User: The target is a DUF6314 family protein from Wielerella bovis.

Target sequence: MMMTHDFYLFCQRINGLHFQAHSQTGSQMNWNTHGTGIVQIQMQPENTLDFNERITLANGYASTDRKRWQFLPEHMIFSRHRNGDYEALWTLVPHQDGVWRSESAYQCAPDAYSGELWRDGDALVFRLHIVGARKNEQIEYRYFQAASVSGSLKKYKGLL

Starting minibinder: HKTIKEQIREMVSDMIEEAGSKEALYKAAPLILELAQIAQEKHGLNDPKLMAELHRMIEKGLQ

Predicted starting complex, target first:
Amino acid sequence: MMMTHDFYLFCQRINGLHFQAHSQTGSQMNWNTHGTGIVQIQMQPENTLDFNERITLANGYASTDRKRWQFLPEHMIFSRHRNGDYEALWTLVPHQDGVWRSESAYQCAPDAYSGELWRDGDALVFRLHIVGARKNEQIEYRYFQAASVSGSLKKYKGLL
Amino acid sequence: HKTIKEQIREMVSDMIEEAGSKEALYKAAPLILELAQIAQEKHGLNDPKLMAELHRMIEKGLQ
């Protein structure tokens, strides 16, 4: 089982992501898209990492998101930046299959949000599931280190 | 005293060199081009000649 410190060290090296969204059985949303993006990791106190993300979708539209992960000895806290500050959504705890899962769903009526985090080889996978009256949606971020450009991303941070 | 365009060109050149193999460069190429576009946008640039040059640099590295 991978400990939270191992996730903390791996996350510091992340510089890219693949994004996928898929509407599942019963969904009325037709949220089927994918994209590729850049992640800039910013270190914060108390084993906390900010993921500053820019994603370009297959249709050419770009979006940004700011995620925060705190890595504590027995759990992780996931937050998203909203309305000028970070709001915690979940505490994630380890399961026997090696997947870290939200202890309880984050409620944003009428929808419930749950999350999962695990390592898949050289990638870190963050999967969200949104369930509501009209929704049954899976969103997946597959984070990786493009080692071939990691040094240059660091060197040229001011340009970007 | 490098211009922004020179800095972008230098960044892409460094990324091609850091990739070190055709397989690694092939995988990184979309990201490299996206980073070049982001850098241009940040600095108020839109230079099609520069982007064409950067594409050619990557293509040369893939041969």
């Amino acid at each position: 089982m991978m400990m939270t410190h191992d996730f903390y060290l791996f996350c510091q090296r992340i510089n890219g992501l693949h994004f996928q969204a898929h509407s599942q059985t019963g969904s009325q949303m037709n949220w089927n898209t994918h994209g590729t993006g850049i992640v800039q990791i910013q270190m914060q106190p108390e084993n906390t990492l900010d993921f500053n993300e820019r994603i370009t979708l297959a249709n050419g539209y770009a979006s940004t998101d700011r995620k925060r992960w705190q890595f504590l000895p027995e759990h992780m806290i996931f937050s998203r930046h909203r309305n000028g500050d970070y709001e915690a959504l979940w505490t994630l705890v380890p399961h026997q299959d090696g997947v870290w899962r939200s202890e309880s769903a984050y409620q944003c009526a009428p929808d419930a949000y749950s999350g999962e985090l695990w390592r898949d080889g050289d990638a870190l996978v963050f999967r969200l599931h949104i369930v509501g009256a009209r929704k049954n949606e899976q969103i997946e971020y597959r984070y990786f280190q493009a080692a071939s450009v990691s040094g240059s991303l660091k060197k040229y941070k001011g340009l970007l | 005293h490098k211009t922004i365009k020179e800095q972008i060109r230098e960044m892409v050149s460094d990324m091609i060199e850091e990739a070190g193999s055709k397989e690694a460069l092939y995988k990184a190429a979309p990201l490299i081009l996206e980073l070049a576009q982001i850098a241009q946008e940040k600095h108020g640039l839109n230079d099609p000649k520069l982007m064409a040059e950067l594409h050619r640099m990557i293509e040369k590295g893939l041969q």

Advisor: Every structure and every effect on binding here is a computational prediction, not a measurement.

User: I'm tempted to drop the binder variant A28K, P30R, L35F from the panel. Would that mean missing a better binder?

Advisor: No, it is predicted to bind about the same. These substitutions add two positive charges and an aromatic ring to helix 2, but the binder has no reliable placement on the target with or without them. The starting design remains the parent, on which the next step builds.

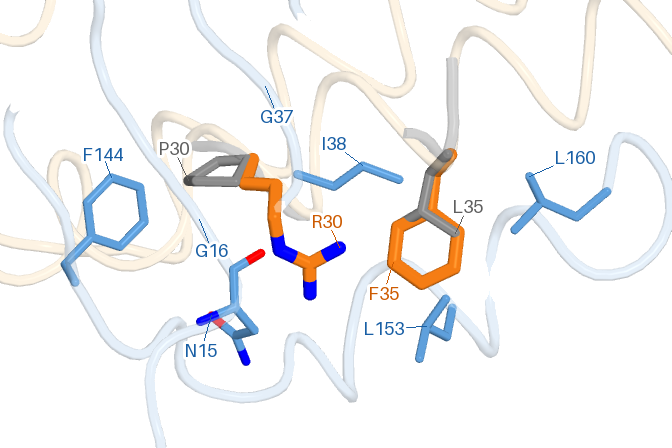
P30R and L35F near target N15, G16, G37, I38, F144, L153 and L160, with the old binder overlaid on the new pose (old side chains gray, new orange, target blue). These views use one predicted model apiece and draw its polar contacts as dashes; the text counts only contacts that most of the models share.

User: Is binding impaired by A24L, Y26K and L31I?

Advisor: No, predicted binding is essentially unchanged. These helix 2 substitutions also leave the docking uncertain, so there are no dependable contacts to interpret. The parent stays.

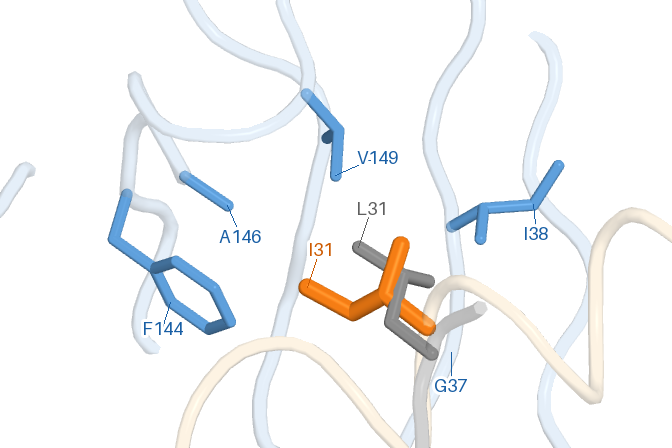
L31I with target G37, I38, F144, A146 and V149.

User: Which direction does affinity move with I32N?

Advisor: Nowhere; the computed affinity stays put. Trading a hydrophobic side chain for a small amide in helix 2 still gives no settled pose, and I32 is retained.

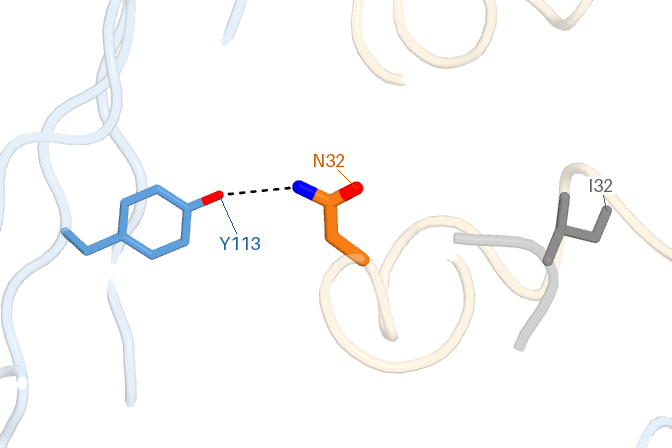
I32N near target Y113, with the old binder overlaid on the new pose.

User: Would I miss a better binder by dropping M15F, S21D and A39V?

Advisor: Yes, keep them; predicted binding is far better, and this becomes the parent. The binder now has a defined pose. Its F15, in helix 1, rests against target V149, S152 and L153, while its V39, in helix 2, meets target L159 and L160. Binder D21, in a loop, makes no lasting contact. Hydrophobic packing along the target's C-terminal stretch plausibly explains the gain, though no single substitution can take the credit.

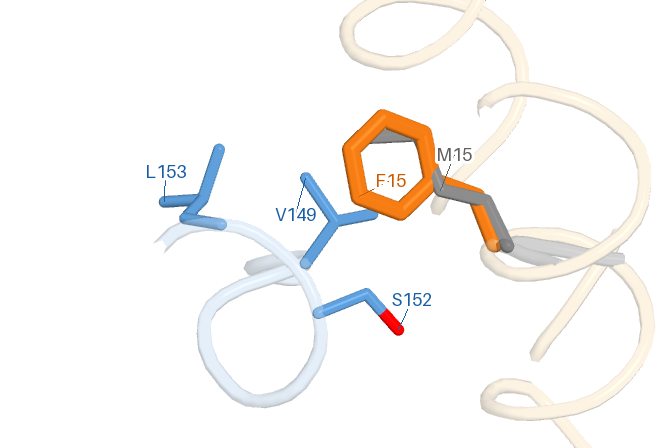
M15F with target V149, S152 and L153, the old binder overlaid on the new pose.

User: Do L31I, E34Q and the reversal V39A impair binding?

Advisor: Not at all; modelled binding is enhanced, and all three carry forward. In helix 2, I31 keeps the contact with target A146 and adds V149. Binder Q34 still lies against target I38 but gives up the salt bridge to R54, and binder A39 touches target L159 but no longer L160. Elsewhere, binder I8 and M11 pick up target L159 and L160, respectively, while binder E41 also loses its bridge to R54. The rearranged packing may outweigh the lost charge pairs, and valine at 39 is evidently dispensable.

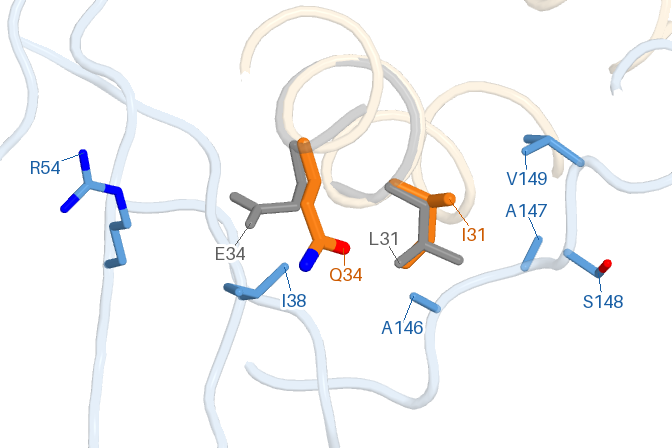
L31I and E34Q with target I38, R54 and A146 to V149.

User: Which way does I8L move affinity?

Advisor: It is expected to stay about level. Either isomer at this helix 1 position reaches target L159, suggesting that branching matters little here. The parent keeps I8.

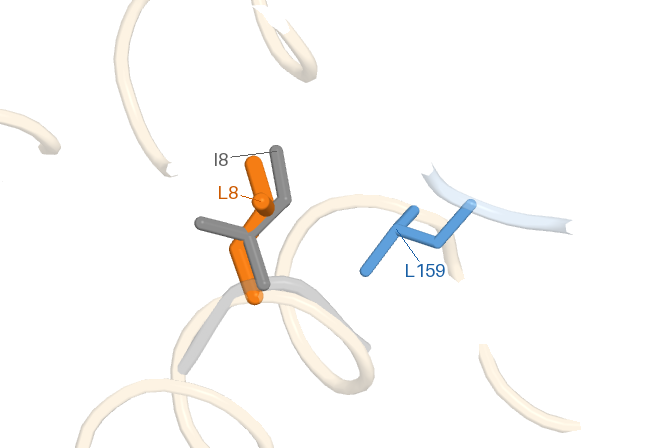
I8L with target L159.

User: I'm inclined to drop Y26D, I31W and H55E. Would I lose a better binder?

Advisor: No, drop them; predicted binding declines steeply. In the parent, Y26 of helix 2 lies against target H18, R142 and F144, and H55 of helix 3 covers target G35 and T56 to A58. Neither acidic replacement holds a steady contact. The bulky W31 reaches target residues including N15, I38 and F144, and the pose shifts. Losing two rings from the target's strands could be responsible, as could crowding by tryptophan.

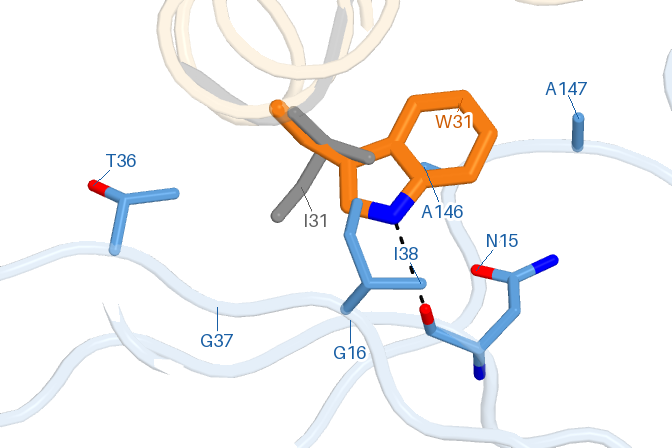
I31W near target N15, I38, A146 and A147, with the old binder overlaid on the new pose.

User: Is binding impaired by H55Y?

Advisor: Not at all; it is predicted to improve, and Y55 joins the parent. Tyrosine keeps histidine's packing against target G35, T56, L57 and A58 and extends to H34 and T36. Hydrogen bonds to the target backbone at G35 and T36 replace the one at T56. This lone substitution earns the credit, probably because the longer, hydroxyl-bearing side chain both covers more of the strands and pairs with exposed backbone.

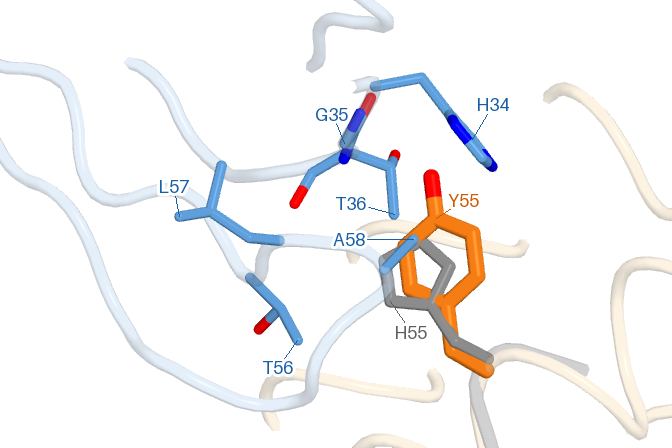
H55Y with target H34 to T36 and T56 to A58.

User: Where does affinity go with I8R, E18L and K27H?

Advisor: Sharply downward in the prediction, with no trustworthy pose left, so the parent stands. Its I8 touches target L159, and its E18, in helix 1, hydrogen bonds to the target backbone from S150 to S152. Its K27, in helix 2, forms a salt bridge with target D122 and leans on F144. Arginine puts charge at a hydrophobic contact, leucine's side chain cannot hydrogen bond, and histidine is mostly neutral. Any of these could contribute.

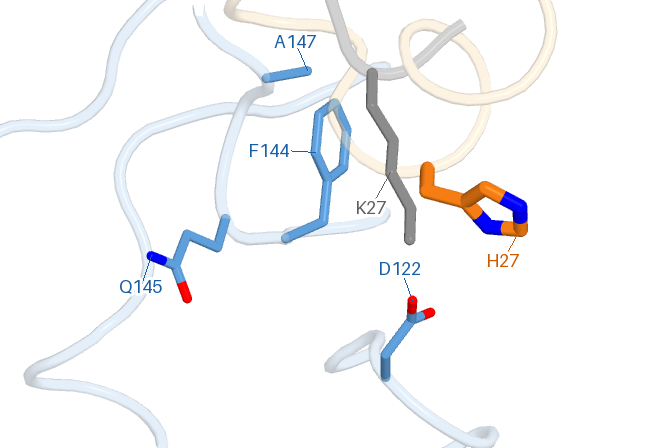
K27H near target D122, F144, Q145 and A147, with the variant overlaid on the parent's pose.

User: If I leave out E18K, P30I and I38F, am I passing up a better binder?

Advisor: No, leave them out; computed binding is far weaker. Binder K18 loses glutamate's hydrogen bonds and sits near target K155, a like charge. In helix 2, I30 touches target G37 and I38, giving up proline's contacts with G16 and F144, while binder F38 gains packing against target L160. The charge reversal is a reasonable suspect, since a carboxylate suits the backbone amides at the start of a helix, but this step doesn't isolate it.

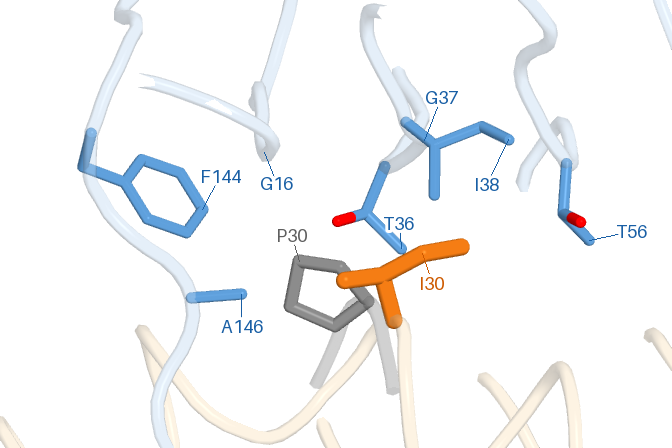
P30I with target G16, G37, I38 and F144.

User: Does Y26W impair binding?

Advisor: No, predicted binding is preserved. Tryptophan keeps the backbone hydrogen bond and packing with target H18, though it loses F144. Another aromatic residue seems acceptable but offers no clear advantage, so Y26 stays.

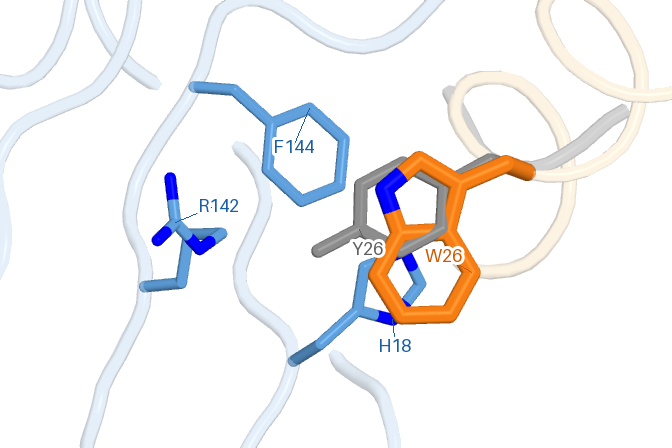
Y26W with target H18, R142 and F144.

User: Which direction does affinity take with Y55R?

Advisor: Downward, by a large predicted margin, and Y55 is retained. Without tyrosine's packing and hydrogen bonds across target H34 to T36 and T56 to A58, the binder no longer docks convincingly. A flexible, charged side chain is probably a poor match for a patch that accepts histidine and prefers tyrosine.

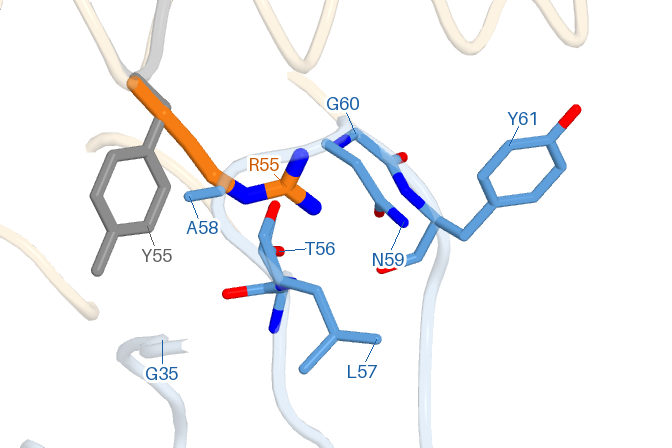
Y55R near target G35 and T56 to Y61, with the variant overlaid on the parent's pose.

User: I'm tempted to cut I8V, P30L and M51L. Would that cost me a better binder?

Advisor: No, cut them; modelled binding falls a long way. Binder V8 still meets target L159, and binder L51, in helix 3, still meets target G60. Binder L30 keeps target F144 but trades G16 and G37 for T36, while nearby binder Y26 and I31 lose target F144 and A146, respectively. Compact proline may fit against those glycines better than leucine does, although the other substitutions could share the blame.

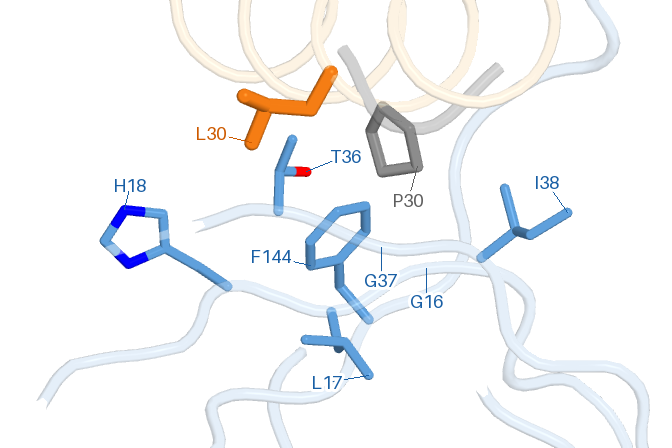
P30L with target G16, T36, G37 and F144.

User: Is binding hurt by I31V?

Advisor: No, it is expected to hold. Isoleucine rests on target A146, whereas the shorter valine only grazes that residue, I38, A147 and V149. Close packing here appears to contribute little. The parent keeps I31.

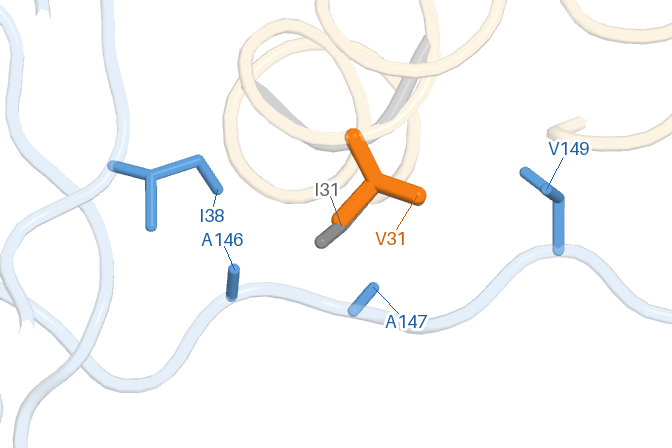
I31V with target I38, A146, A147 and V149.

User: How does affinity move with I31M, I38L and K42R?

Advisor: It stays about level in the prediction, and the parent is unchanged. Binder M31 only brushes the target, and binder L38 loses an already marginal contact. Further along helix 2, R42 lies against target L160 as lysine does, with its hydrogen bond moving from the backbone of target G158 to that of L160. Either long, basic side chain seems to serve.

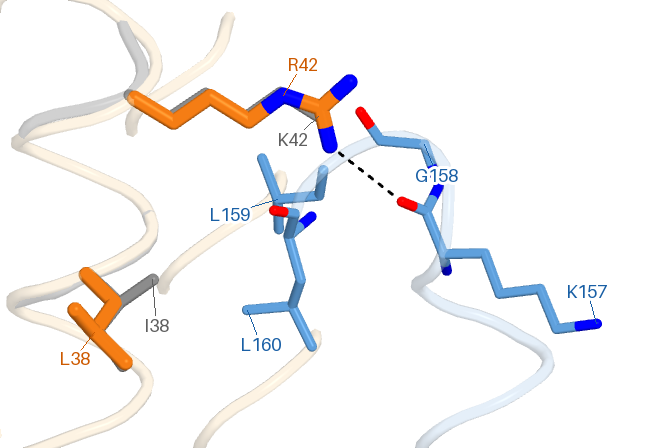
K42R and I38L with target K157 to L160.

User: Would dropping Q7I mean missing a better binder?

Advisor: No, computed binding is about the same. In helix 1, I7 keeps target L159 and adds Y156, but binder I4 loses its own contact with L159. The changes may cancel, and Q7 stays.

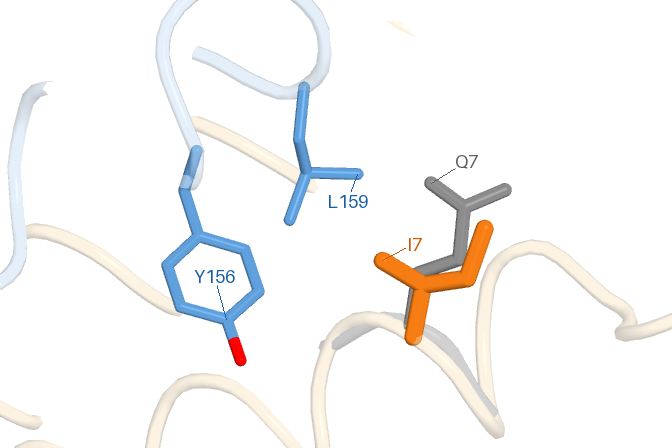
Q7I with target Y156 and L159.

User: Is binding impaired by P30F, L35I and A52T?

Advisor: Yes, predicted binding is severely impaired, so none is kept. Binder F30 retains proline's partners and adds target N15, T36, I38 and A146. Binder I35 still touches target L160, and T52, in helix 3, replaces packing against target N59 with hydrogen bonds to the backbone of N59 and G60. Binder A39 loses target L159, but the contacts alone don't explain so large a decline.

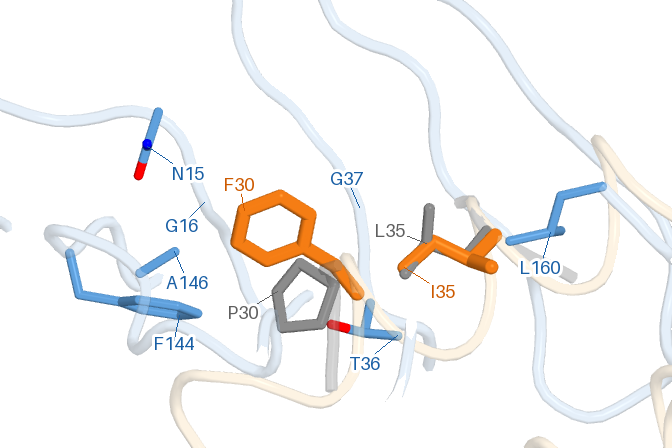
P30F and L35I with target N15, G16, G37, F144 and L160.

User: Which design comes out best overall?

Advisor: The parent formed at the H55Y step, which is predicted to bind far better than the start and has a confidently modelled interface. It carries M15F, S21D, L31I, E34Q and H55Y.

Final sequence: HKTIKEQIREMVSDFIEEAGDKEALYKAAPIILQLAQIAQEKHGLNDPKLMAELYRMIEKGLQ

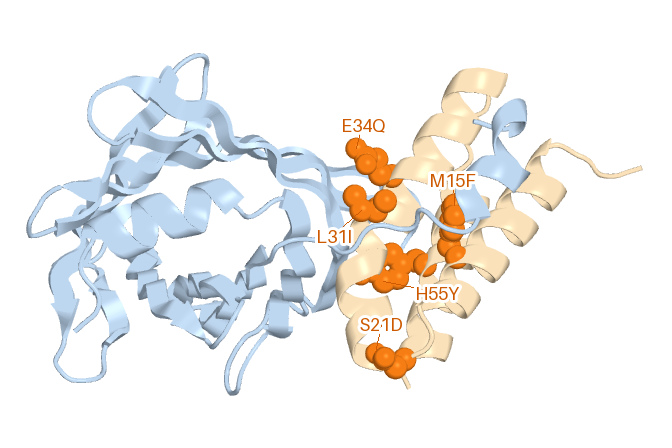
The final complex, with the target pale blue, the binder pale orange and side chains that differ from the start as orange spheres.

User: What does this target want from a binder?

Advisor: The predictions favor covering both the target's strands and its C-terminal stretch. On the strands, the clearest preference is tyrosine at binder position 55, packing against target H34 to T36 and T56 to A58 and hydrogen bonding to backbone. They also appear to favor an aromatic residue at 26 beside target H18, lysine at 27 opposite target D122, and compact proline at 30 against target G16 and G37.

Along the C-terminal stretch, the favored design has phenylalanine at 15 against target V149 and L153, glutamate at 18 for the target backbone from S150 to S152, and nonpolar residues at 8, 11, 35 and 39 around target L159 and L160. Apart from position 55, these preferences rest largely on contacts and grouped substitutions, so they are less certain.

Binder positions 7, 8, 31, 38 and 42 tolerate some variation. The predictions argue against arginine at 55 and, more tentatively, against acids at 26 or 55, leucine or lysine at 18, larger residues at 30 and tryptophan at 31, even where the extra bulk adds contacts.